Mutating a nanobody against a YwqK family antitoxin

The surface this nanobody covers runs across the strands and loops of its target, a YwqK family antitoxin from a Gemmatimonadota bacterium, and mixes aromatic, charged and glycine residues. All structures and binding effects described here are computed, and none is measured.

Target sequence: MTRILSLIGVVLVVGCGGPEPRDMETLQDPEPRDMGTLRGVDGLYLNPEEGQPYSGPVFGENNGKRMTGYLRDGKWDGPFESYHENGQLRRRGTYKDGVEDGPVEEYYDNGQVYEKGTYKDGEPCGEWFEGRTVTYDPC

Starting nanobody: QVQLQESGGGLVQPGGSLRLSCAASGSISDINSMGWYRQAPGKQRELVAAILPGGRLKYADSVKGRFTISRDNAKNTVYLQMNSLKPEDTAVYYCTAILNFDLRRYWGQGTQVTVSS

This is the structural model for those sequences.
């Protein structure tokens, strides 16, 4: 017996030893695409042969600096992370329709905070740290 | 590595016009967006105008109808035409670009715009 709530207002599944939810395969995210295989045009990432905008997870590395992120219709959309050459986190942010929207954190290569705050449609909003606390218009 | 070179700033009277230019050089084939920010003394840096992915234009409310951003892709240059300038437009104007790879933001050194009688 399986009790499953969809979406919002989840009913917890309290299993009574029924086997059959196990038969649903967990679908995984597609393998991340190497960004070096995509073509950048006007801020969009395209499949080079057909010119269609790419959607899906991506990764990249340049001179020991690596990143991961997500594209939707050729634009950044979702979580983004990049790293310093020493492997420590440099930047973690959230994108929507190609621009920063949501929390962002950026660090020096020694792990100290460089800046931290929130973007709304590419603009800083709310409380920020930029070496000192700064207040922008509310998000 | 990308370098941004601004030009076109200066002193102008209220109601006047200026055109700022910013040329990008270096590894520029992979630019996500370009734009202009400004910072007046004692104030926070604010977006003025940007060309975003897919060509979407964005302006601060305070400059809509007076400022126009444009881009010459062949020259990797972004322009800001500033008309009907007001004293409150006085600031250092910074060119900025974001590259598509690691979304690294680059800044120019800034150009002073002063609107005064």
């Amino acid at each position: 017996m399986t009790r499953i709530l969809s979406l919002i207002g989840v009913v917890l599944v309290v299993g009574c030893g029924g086997p059959e939810p196990r038969d649903m395969e967990t679908l995984q995210d597609p393998e991340p695409r190497d960004m070096g295989t995509l073509r950048g045009v006007d801020g969009l990432y395209l499949n080079p042969e057909e010119g269609q905008p790419y959607s899906g997870p991506v990764f990249g590395e340049n001179n020991g600096k690596r990143m991961t992120g997500y594209l939707r219709d050729g634009k950044w959309d979702g979580p983004f992370e990049s790293y310093h050459e020493n492997g420590q986190l440099r930047r973690r942010g959230t994108y929507k329709d190609g621009v920063e929207d949501g929390p962002v954190e950026e660090y020096y290569d020694n792990g100290q905070v460089y800046e931290k705050g929130t973007y709304k449609d590419g603009e800083p909003c709310g409380e920020w740290f930029e070496g000192r606390t700064v207040t922008y218009d509310p998000c | 590595q990308v370098q941004l070179q601004e030009s076109g700033g200066g002193l102008v009277q209220p109601g006047g016009s200026l055109r700022l230019s910013c040329a990008a050089s270096g590894s520029i084939s992979d630019i996500n967006s370009m734009g202009w920010y400004r910072q007046a003394p004692g104030k926070q840096r604010e977006l003025v105008a940007a060309i975003l992915p897919g060509g979407r234009l964005k302006y601060a409310d305070s400059v809509k109808g007076r400022f126009t951003i444009s881009r010459d892709n062949a020259k990797n240059t972004v322009y800001l035409q500033m008309n009907s300038l007001k004293p409150e437009d006085t600031a250092v104007y910074y060119c900025t670009a974001i590259l598509n790879f690691d979304l690294r933001r680059y800044w120019g050194q800034g150009t002073q715009v002063t609107v005064s009688s």

Numbering is sequential along each chain and follows no antibody scheme. Target residues are always identified as such, and all others belong to the binder. Each step mutates the reference, meaning the best design so far, which at first is the starting nanobody.

Step 1. Q: Which direction does affinity for the target move with I31→R? A: Sharply downward, by prediction, so I31 stays. In CDR1, its backbone hydrogen-bonds to the backbone of target G43, whereas the arginine variant cannot be placed reliably on the target. A long, charged side chain may not fit where the two backbones run so close.

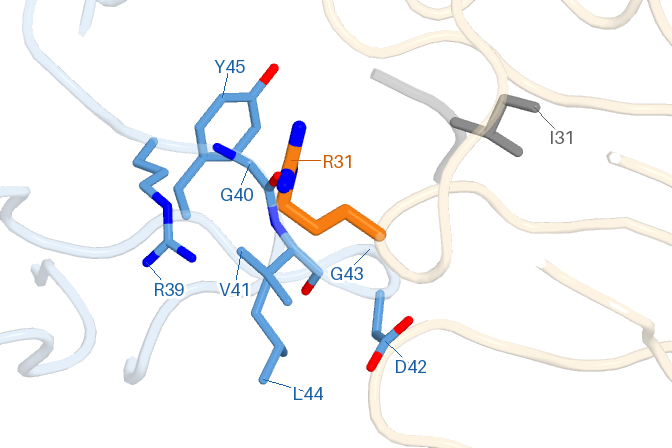
I31→R laid onto the reference's pose beside target R39 to Y45, with the old side chain gray, the new one orange and target residues blue. In every panel, a dashed line is a polar contact in that particular model; the discussion ignores those that don't recur across predictions.

Step 2. Q: How does the variant with N32→L, F101→W and L103→N bind compared with the reference? A: It is predicted to bind about as well, and the reference stands. In CDR1, L32 rests against target Y45 and W76, where N32 only grazes the surface. In CDR3, W101 keeps target G60 to N62 and trades target M67 for M35 and G36, while N103 leaves target W76 and hydrogen-bonds to target Y95. Elsewhere, R104 gains a salt bridge to target E106. Gains and losses may cancel.

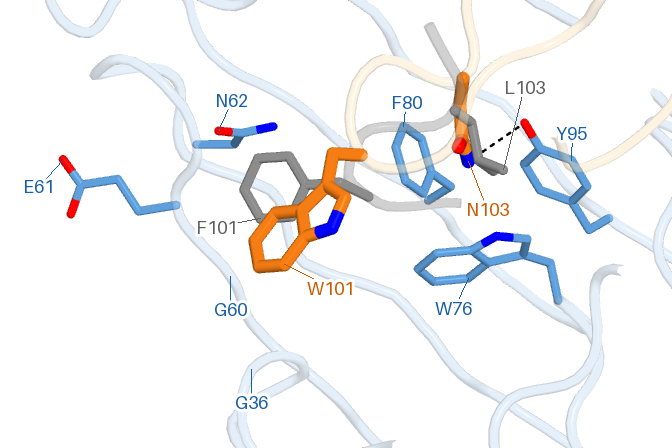
F101→W and L103→N with target G36, N62, W76, F80 and Y95.

Step 3. Q: Is S29→T deleterious to binding? A: No, it is predicted to be roughly neutral, and it is not kept. Neither side chain at this CDR1 position makes lasting contact with the target. D30 loses its hydrogen bond to target Y45, apparently at little cost.

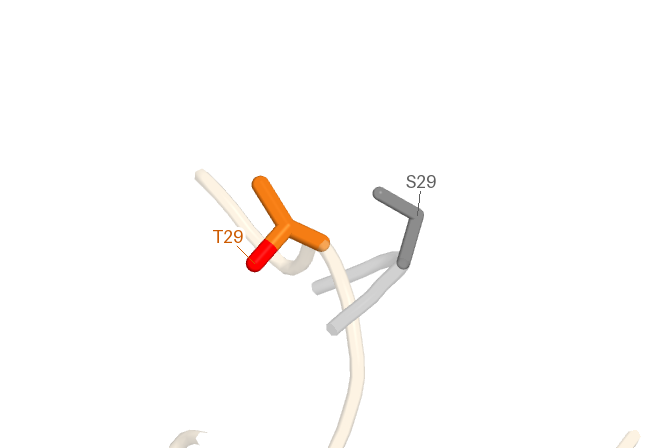
S29→T, with no target residue near enough to draw.

Step 4. Q: Should L103→P go into the affinity-maturation round? A: No; it is predicted to undermine binding. Like leucine, proline lies against target W76, F80 and Y95, and it adds a backbone hydrogen bond to that tyrosine. But the binder shifts, gaining hydrogen bonds elsewhere while losing the salt bridges from R56 to target D121 and from K58 to target E123. Proline's constrained backbone may reshape CDR3.

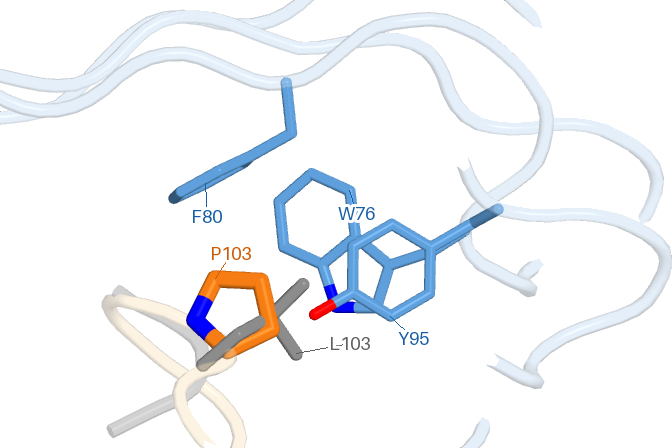
L103→P with target W76, F80 and Y95.

Step 5. Q: If you try F101→H, what outcome for binding would you anticipate? A: A predicted improvement, and this variant becomes the reference. Phenylalanine presses on target G60, E61, N62 and M67, while histidine only brushes target Y45, N62 and M67. D30 also swaps its bond to target Y45 for contact with target G40. A smaller, more polar ring may suit this partly polar patch, though the contacts do not clearly explain the gain.

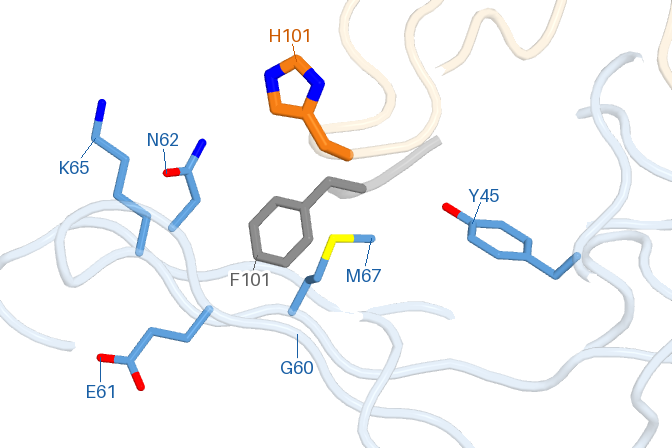
F101→H with target Y45, G60, E61, N62 and M67.

Step 6. Q: Can you predict the direction in which N100→F shifts affinity? A: Downward; computed affinity drops, so N100 stays. This CDR3 asparagine hydrogen-bonds to target W76 and, through its backbone, to target Y45. Phenylalanine touches target M35 and Y45 but makes neither bond, and I31 loses its backbone link to target G43. The rigid, bulky ring may crowd neighbouring CDR1.

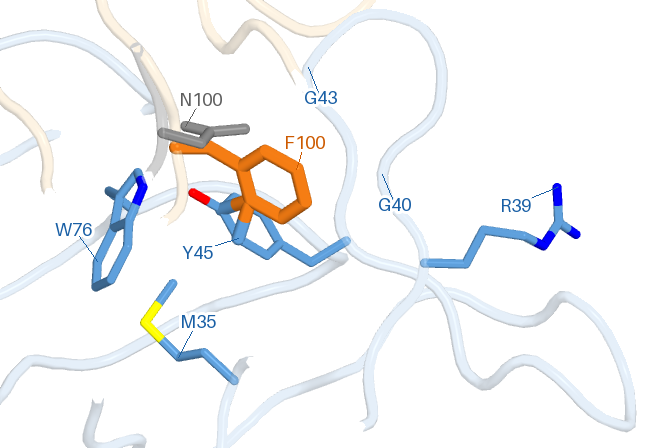
N100→F with target M35, G43, Y45 and W76.

Step 7. Q: Which way does affinity move with G54→A? A: Downward in the prediction, so the glycine remains. Alanine preserves this CDR2 position's backbone bond to target D42 and adds contact with target L44. However, the bond from I31 to target G43 and a salt bridge from R71 to target D42 disappear. Even a methyl group seems enough to disturb the fit around this target loop.

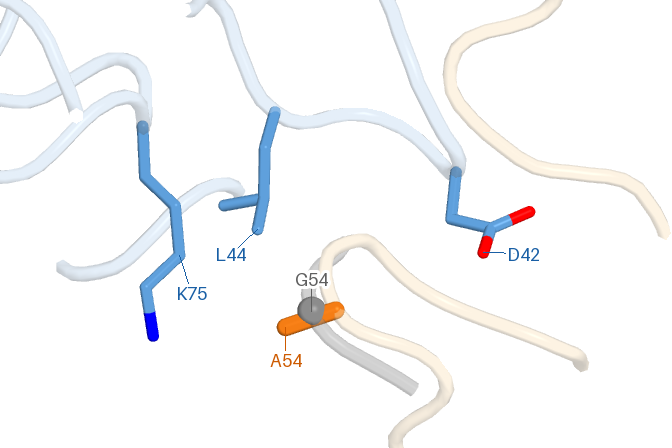
G54→A with target D42, L44 and K75.

Step 8. Q: With H101 now in place, how does the L103→P variant bind compared with the reference? A: It is predicted to bind far more weakly and is set aside. Leucine nestles among target M67, W76, F80 and Y95, but with proline no dependable binding arrangement emerges. A decline on both backgrounds suggests that the loop accommodates proline poorly here.

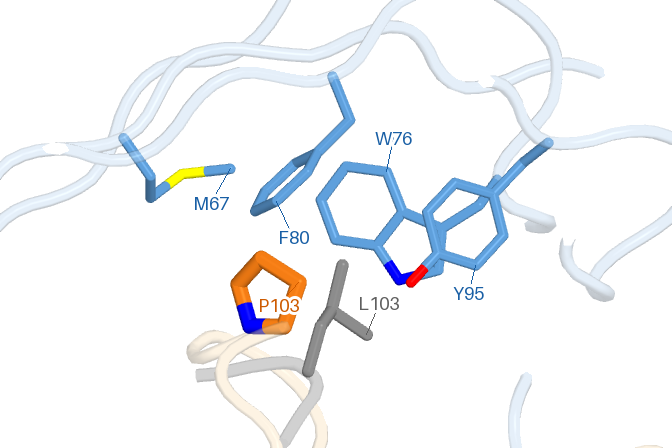
L103→P with target M67, W76, F80 and Y95.

Step 9. Q: Is the combination of R56→D, H101→V and R105→K deleterious to binding? A: Yes, severely so by prediction, and none is kept. In CDR2, R56 forms a salt bridge with target D121, while D56 finds no stable partner. In CDR3, V101 touches target N62, and K105 skims target G122 from a previously unengaged position. The backbone bonds from I31 to target G43 and from N100 to target Y45 are lost. Charge reversal near an acidic residue is a plausible cause, but it is not tested alone.

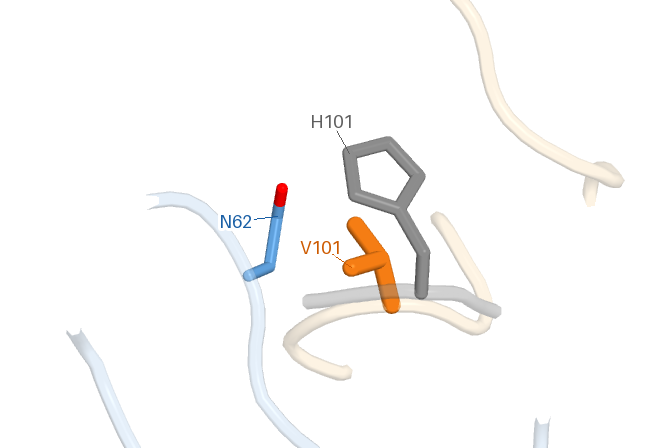
H101→V with target N62.

Step 10. Q: Should N100→G go into the affinity-maturation round? A: It is optional; predicted binding is about the same, and the reference keeps N100. Glycine retains the backbone bond to target Y45 but gives up the packing there and the bond to target W76. New hydrogen bonds from D30 to target Y45 and from N32 to target G98 may compensate. The asparagine side chain appears dispensable.

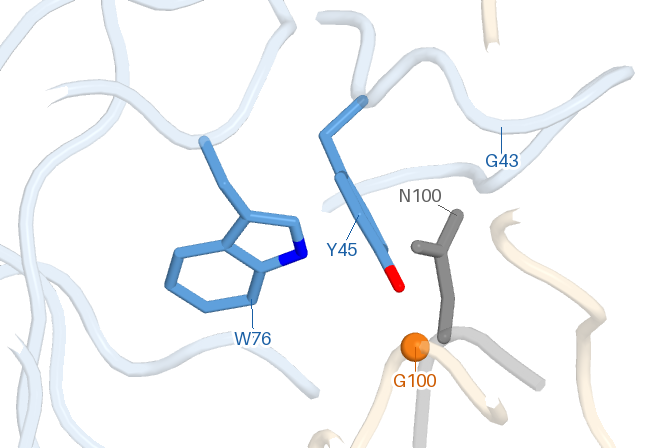
N100→G with target G43, Y45 and W76.

Step 11. Q: What outcome for binding would you anticipate from D30→N? A: An improvement in computed binding, and the mutation joins the reference. Both residues sit against target G40, but the asparagine in CDR1 also hydrogen-bonds to the backbone of target L44. N32 gains a bond to target G98 and H101 to target N62, while N100 loses its backbone bond to target Y45. Unlike a carboxylate, an amide can donate hydrogen bonds, which probably suits this exposed backbone.

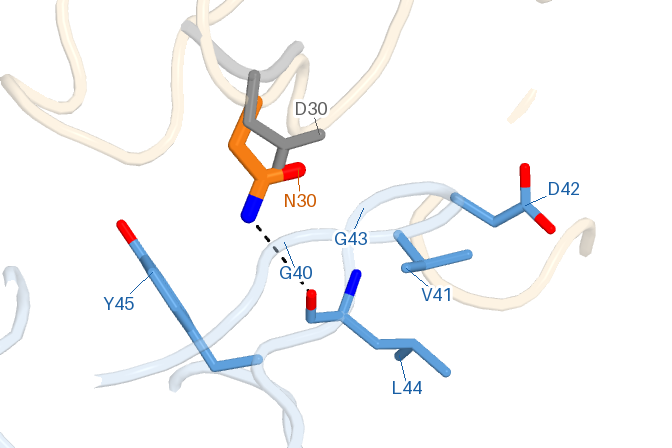
D30→N with target G40 to Y45.

Step 12. Q: In which direction do you predict K58→D shifts affinity? A: Downward; affinity is expected to drop steeply, so K58 stays. This CDR2 lysine forms a salt bridge with target D121 and hydrogen-bonds to its backbone. Aspartate holds no contact, the binder moves, and N30 loses its bond to target L44. Repulsion from target D121 and E123 is a likely cause.

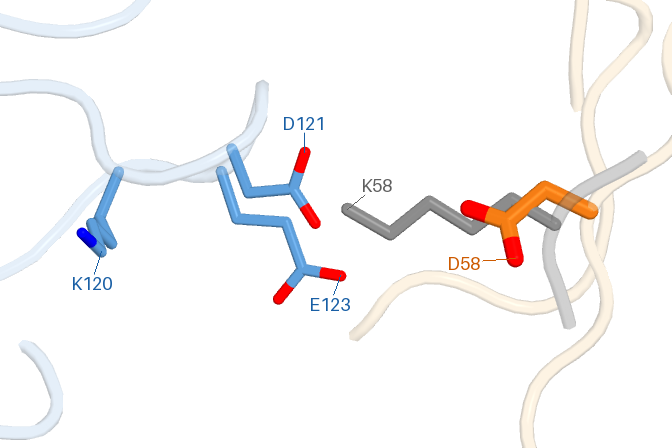
K58→D with target K120, D121 and E123.

Step 13. Q: Which direction does affinity move with N100→M, L103→F and R104→H together? A: Upward, by prediction, and all three CDR3 mutations enter the reference. M100 spreads over target G43, L44, Y45 and W76, where asparagine relies largely on hydrogen bonds. F103 keeps leucine's hydrophobic partners and adds a backbone bond to target R91. R104 sits near the like charges of target K65 and R90, whereas H104 lies against target R90, E106 and Y114 and hydrogen-bonds to the glutamate. Broader packing and less repulsion may both help, but no single mutation can be credited.

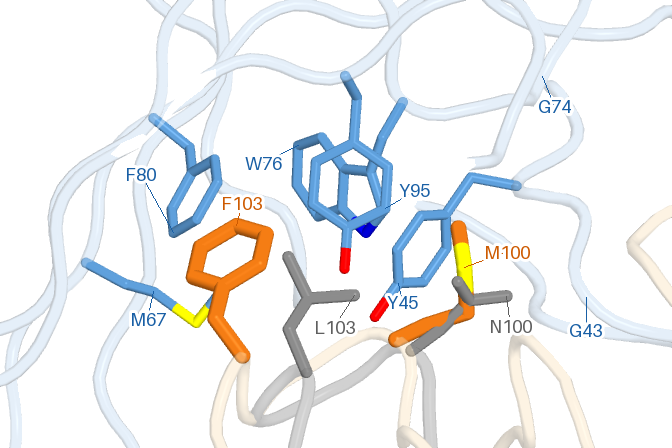
N100→M and L103→F with target G43, Y45, M67, W76, F80 and Y95.

Step 14. Q: How does the P53→R variant bind compared with the reference? A: Far more weakly, according to the prediction, so P53 remains. This CDR2 proline tucks between target G43, K75 and G98, and the arginine variant settles into no trustworthy position. Extra bulk, positive charge beside the target lysine or lost loop rigidity could each contribute.

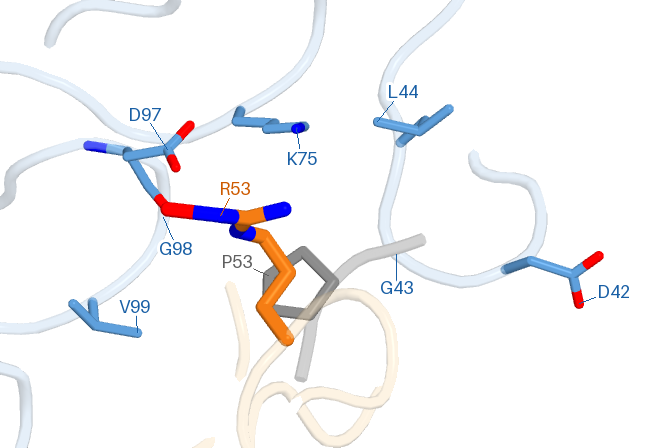
P53→R with target D42, G43, K75, G98 and V99.

Step 15. Q: Is F103→K deleterious to binding? A: Yes, the predicted loss is large, and F103 stays. Lysine still reaches target F80 and Y95, but loses target M67 and W76 and the backbone bond to target R91. N30 also loses its bonds to target G43 and L44, although the framework gains contacts. Placing a charge in this hydrophobic patch is probably costly.

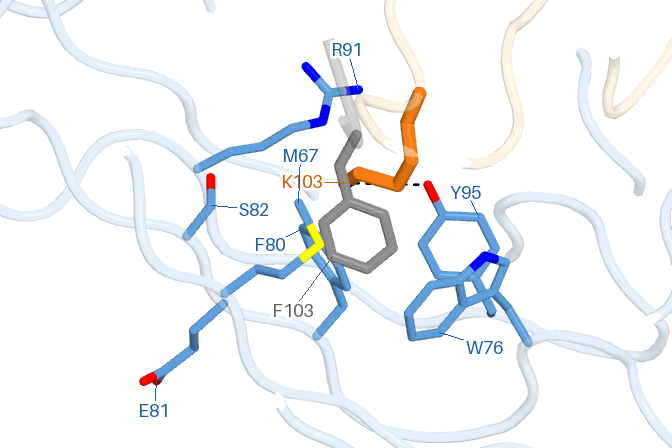
F103→K with target M67, W76, F80, R91 and Y95.

Step 16. Q: Should K58→H go into the affinity-maturation round? A: It is optional; modelled binding seems unaffected, and the reference keeps K58. Lysine here forms salt bridges with target D121 and E123, while histidine scarcely reaches the latter. The bridges therefore look expendable, which suggests that the trouble in step 12 comes from the added negative charge.

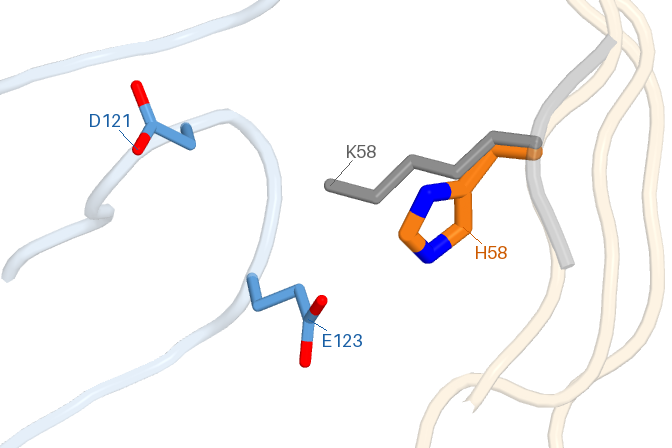
K58→H with target D121 and E123.

Step 17. Q: If you try D102→Y, what outcome for binding would you anticipate? A: A large predicted decline, so D102 stays. This CDR3 aspartate forms a salt bridge with target R90, which tyrosine exchanges for contact with target N62. N30 also loses its hold on target V41, G43 and L44. The charge pair may help seat CDR3, and with it the rest of the interface.

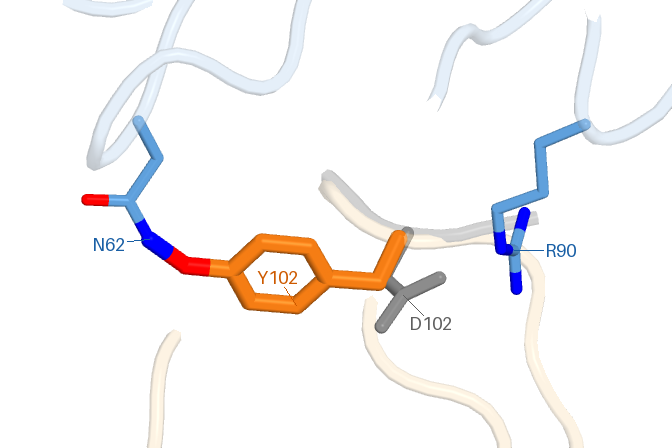
D102→Y with target N62 and R90.

The best design overall comes from step 13 and carries D30→N, N100→M, F101→H, L103→F and R104→H. It is predicted to bind far better than the starting nanobody, with a confidently modelled interface.

Final sequence: QVQLQESGGGLVQPGGSLRLSCAASGSISNINSMGWYRQAPGKQRELVAAILPGGRLKYADSVKGRFTISRDNAKNTVYLQMNSLKPEDTAVYYCTAILMHDFHRYWGQGTQVTVSS

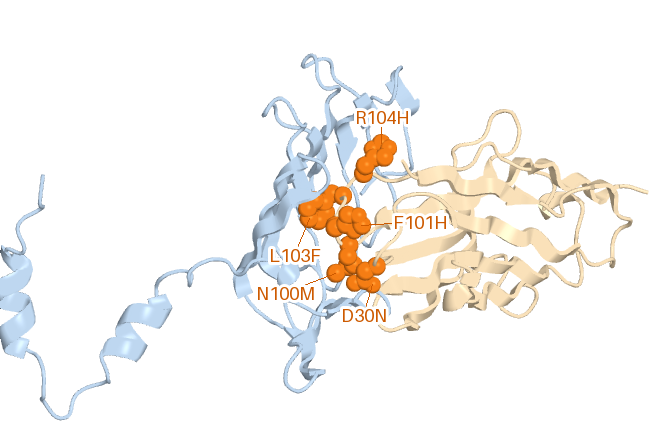
The final complex, with the target pale blue, the binder pale orange and side chains that differ from the start as orange spheres.

For this target, the predictions favor a CDR3 that covers the aromatic surface with uncharged side chains: a flexible methionine at 100 over target Y45 and W76, and a phenylalanine at 103 among target M67, W76, F80 and Y95. These are favored as a set with H104, which meets target E106. Glycine at 100 is tolerated, as is asparagine at 103 alongside other mutations. Nearby, the predictions prefer histidine to phenylalanine at 101, and an aspartate at 102 facing target R90.

Around the target loop at D42 and G43, they favor a close fit to the backbone, with an amide at 30 and with I31, P53 and G54 preserved. Facing acidic target D121 and E123, lysine or histidine serves at 58. Framework Y37, Q44, R45 and L47 extend the modelled interface, though no step tests them. The predictions argue against arginine at 31 or 53, alanine at 54, negative charge at 58 and possibly 56, phenylalanine at 100, tyrosine at 102, and proline or lysine at 103.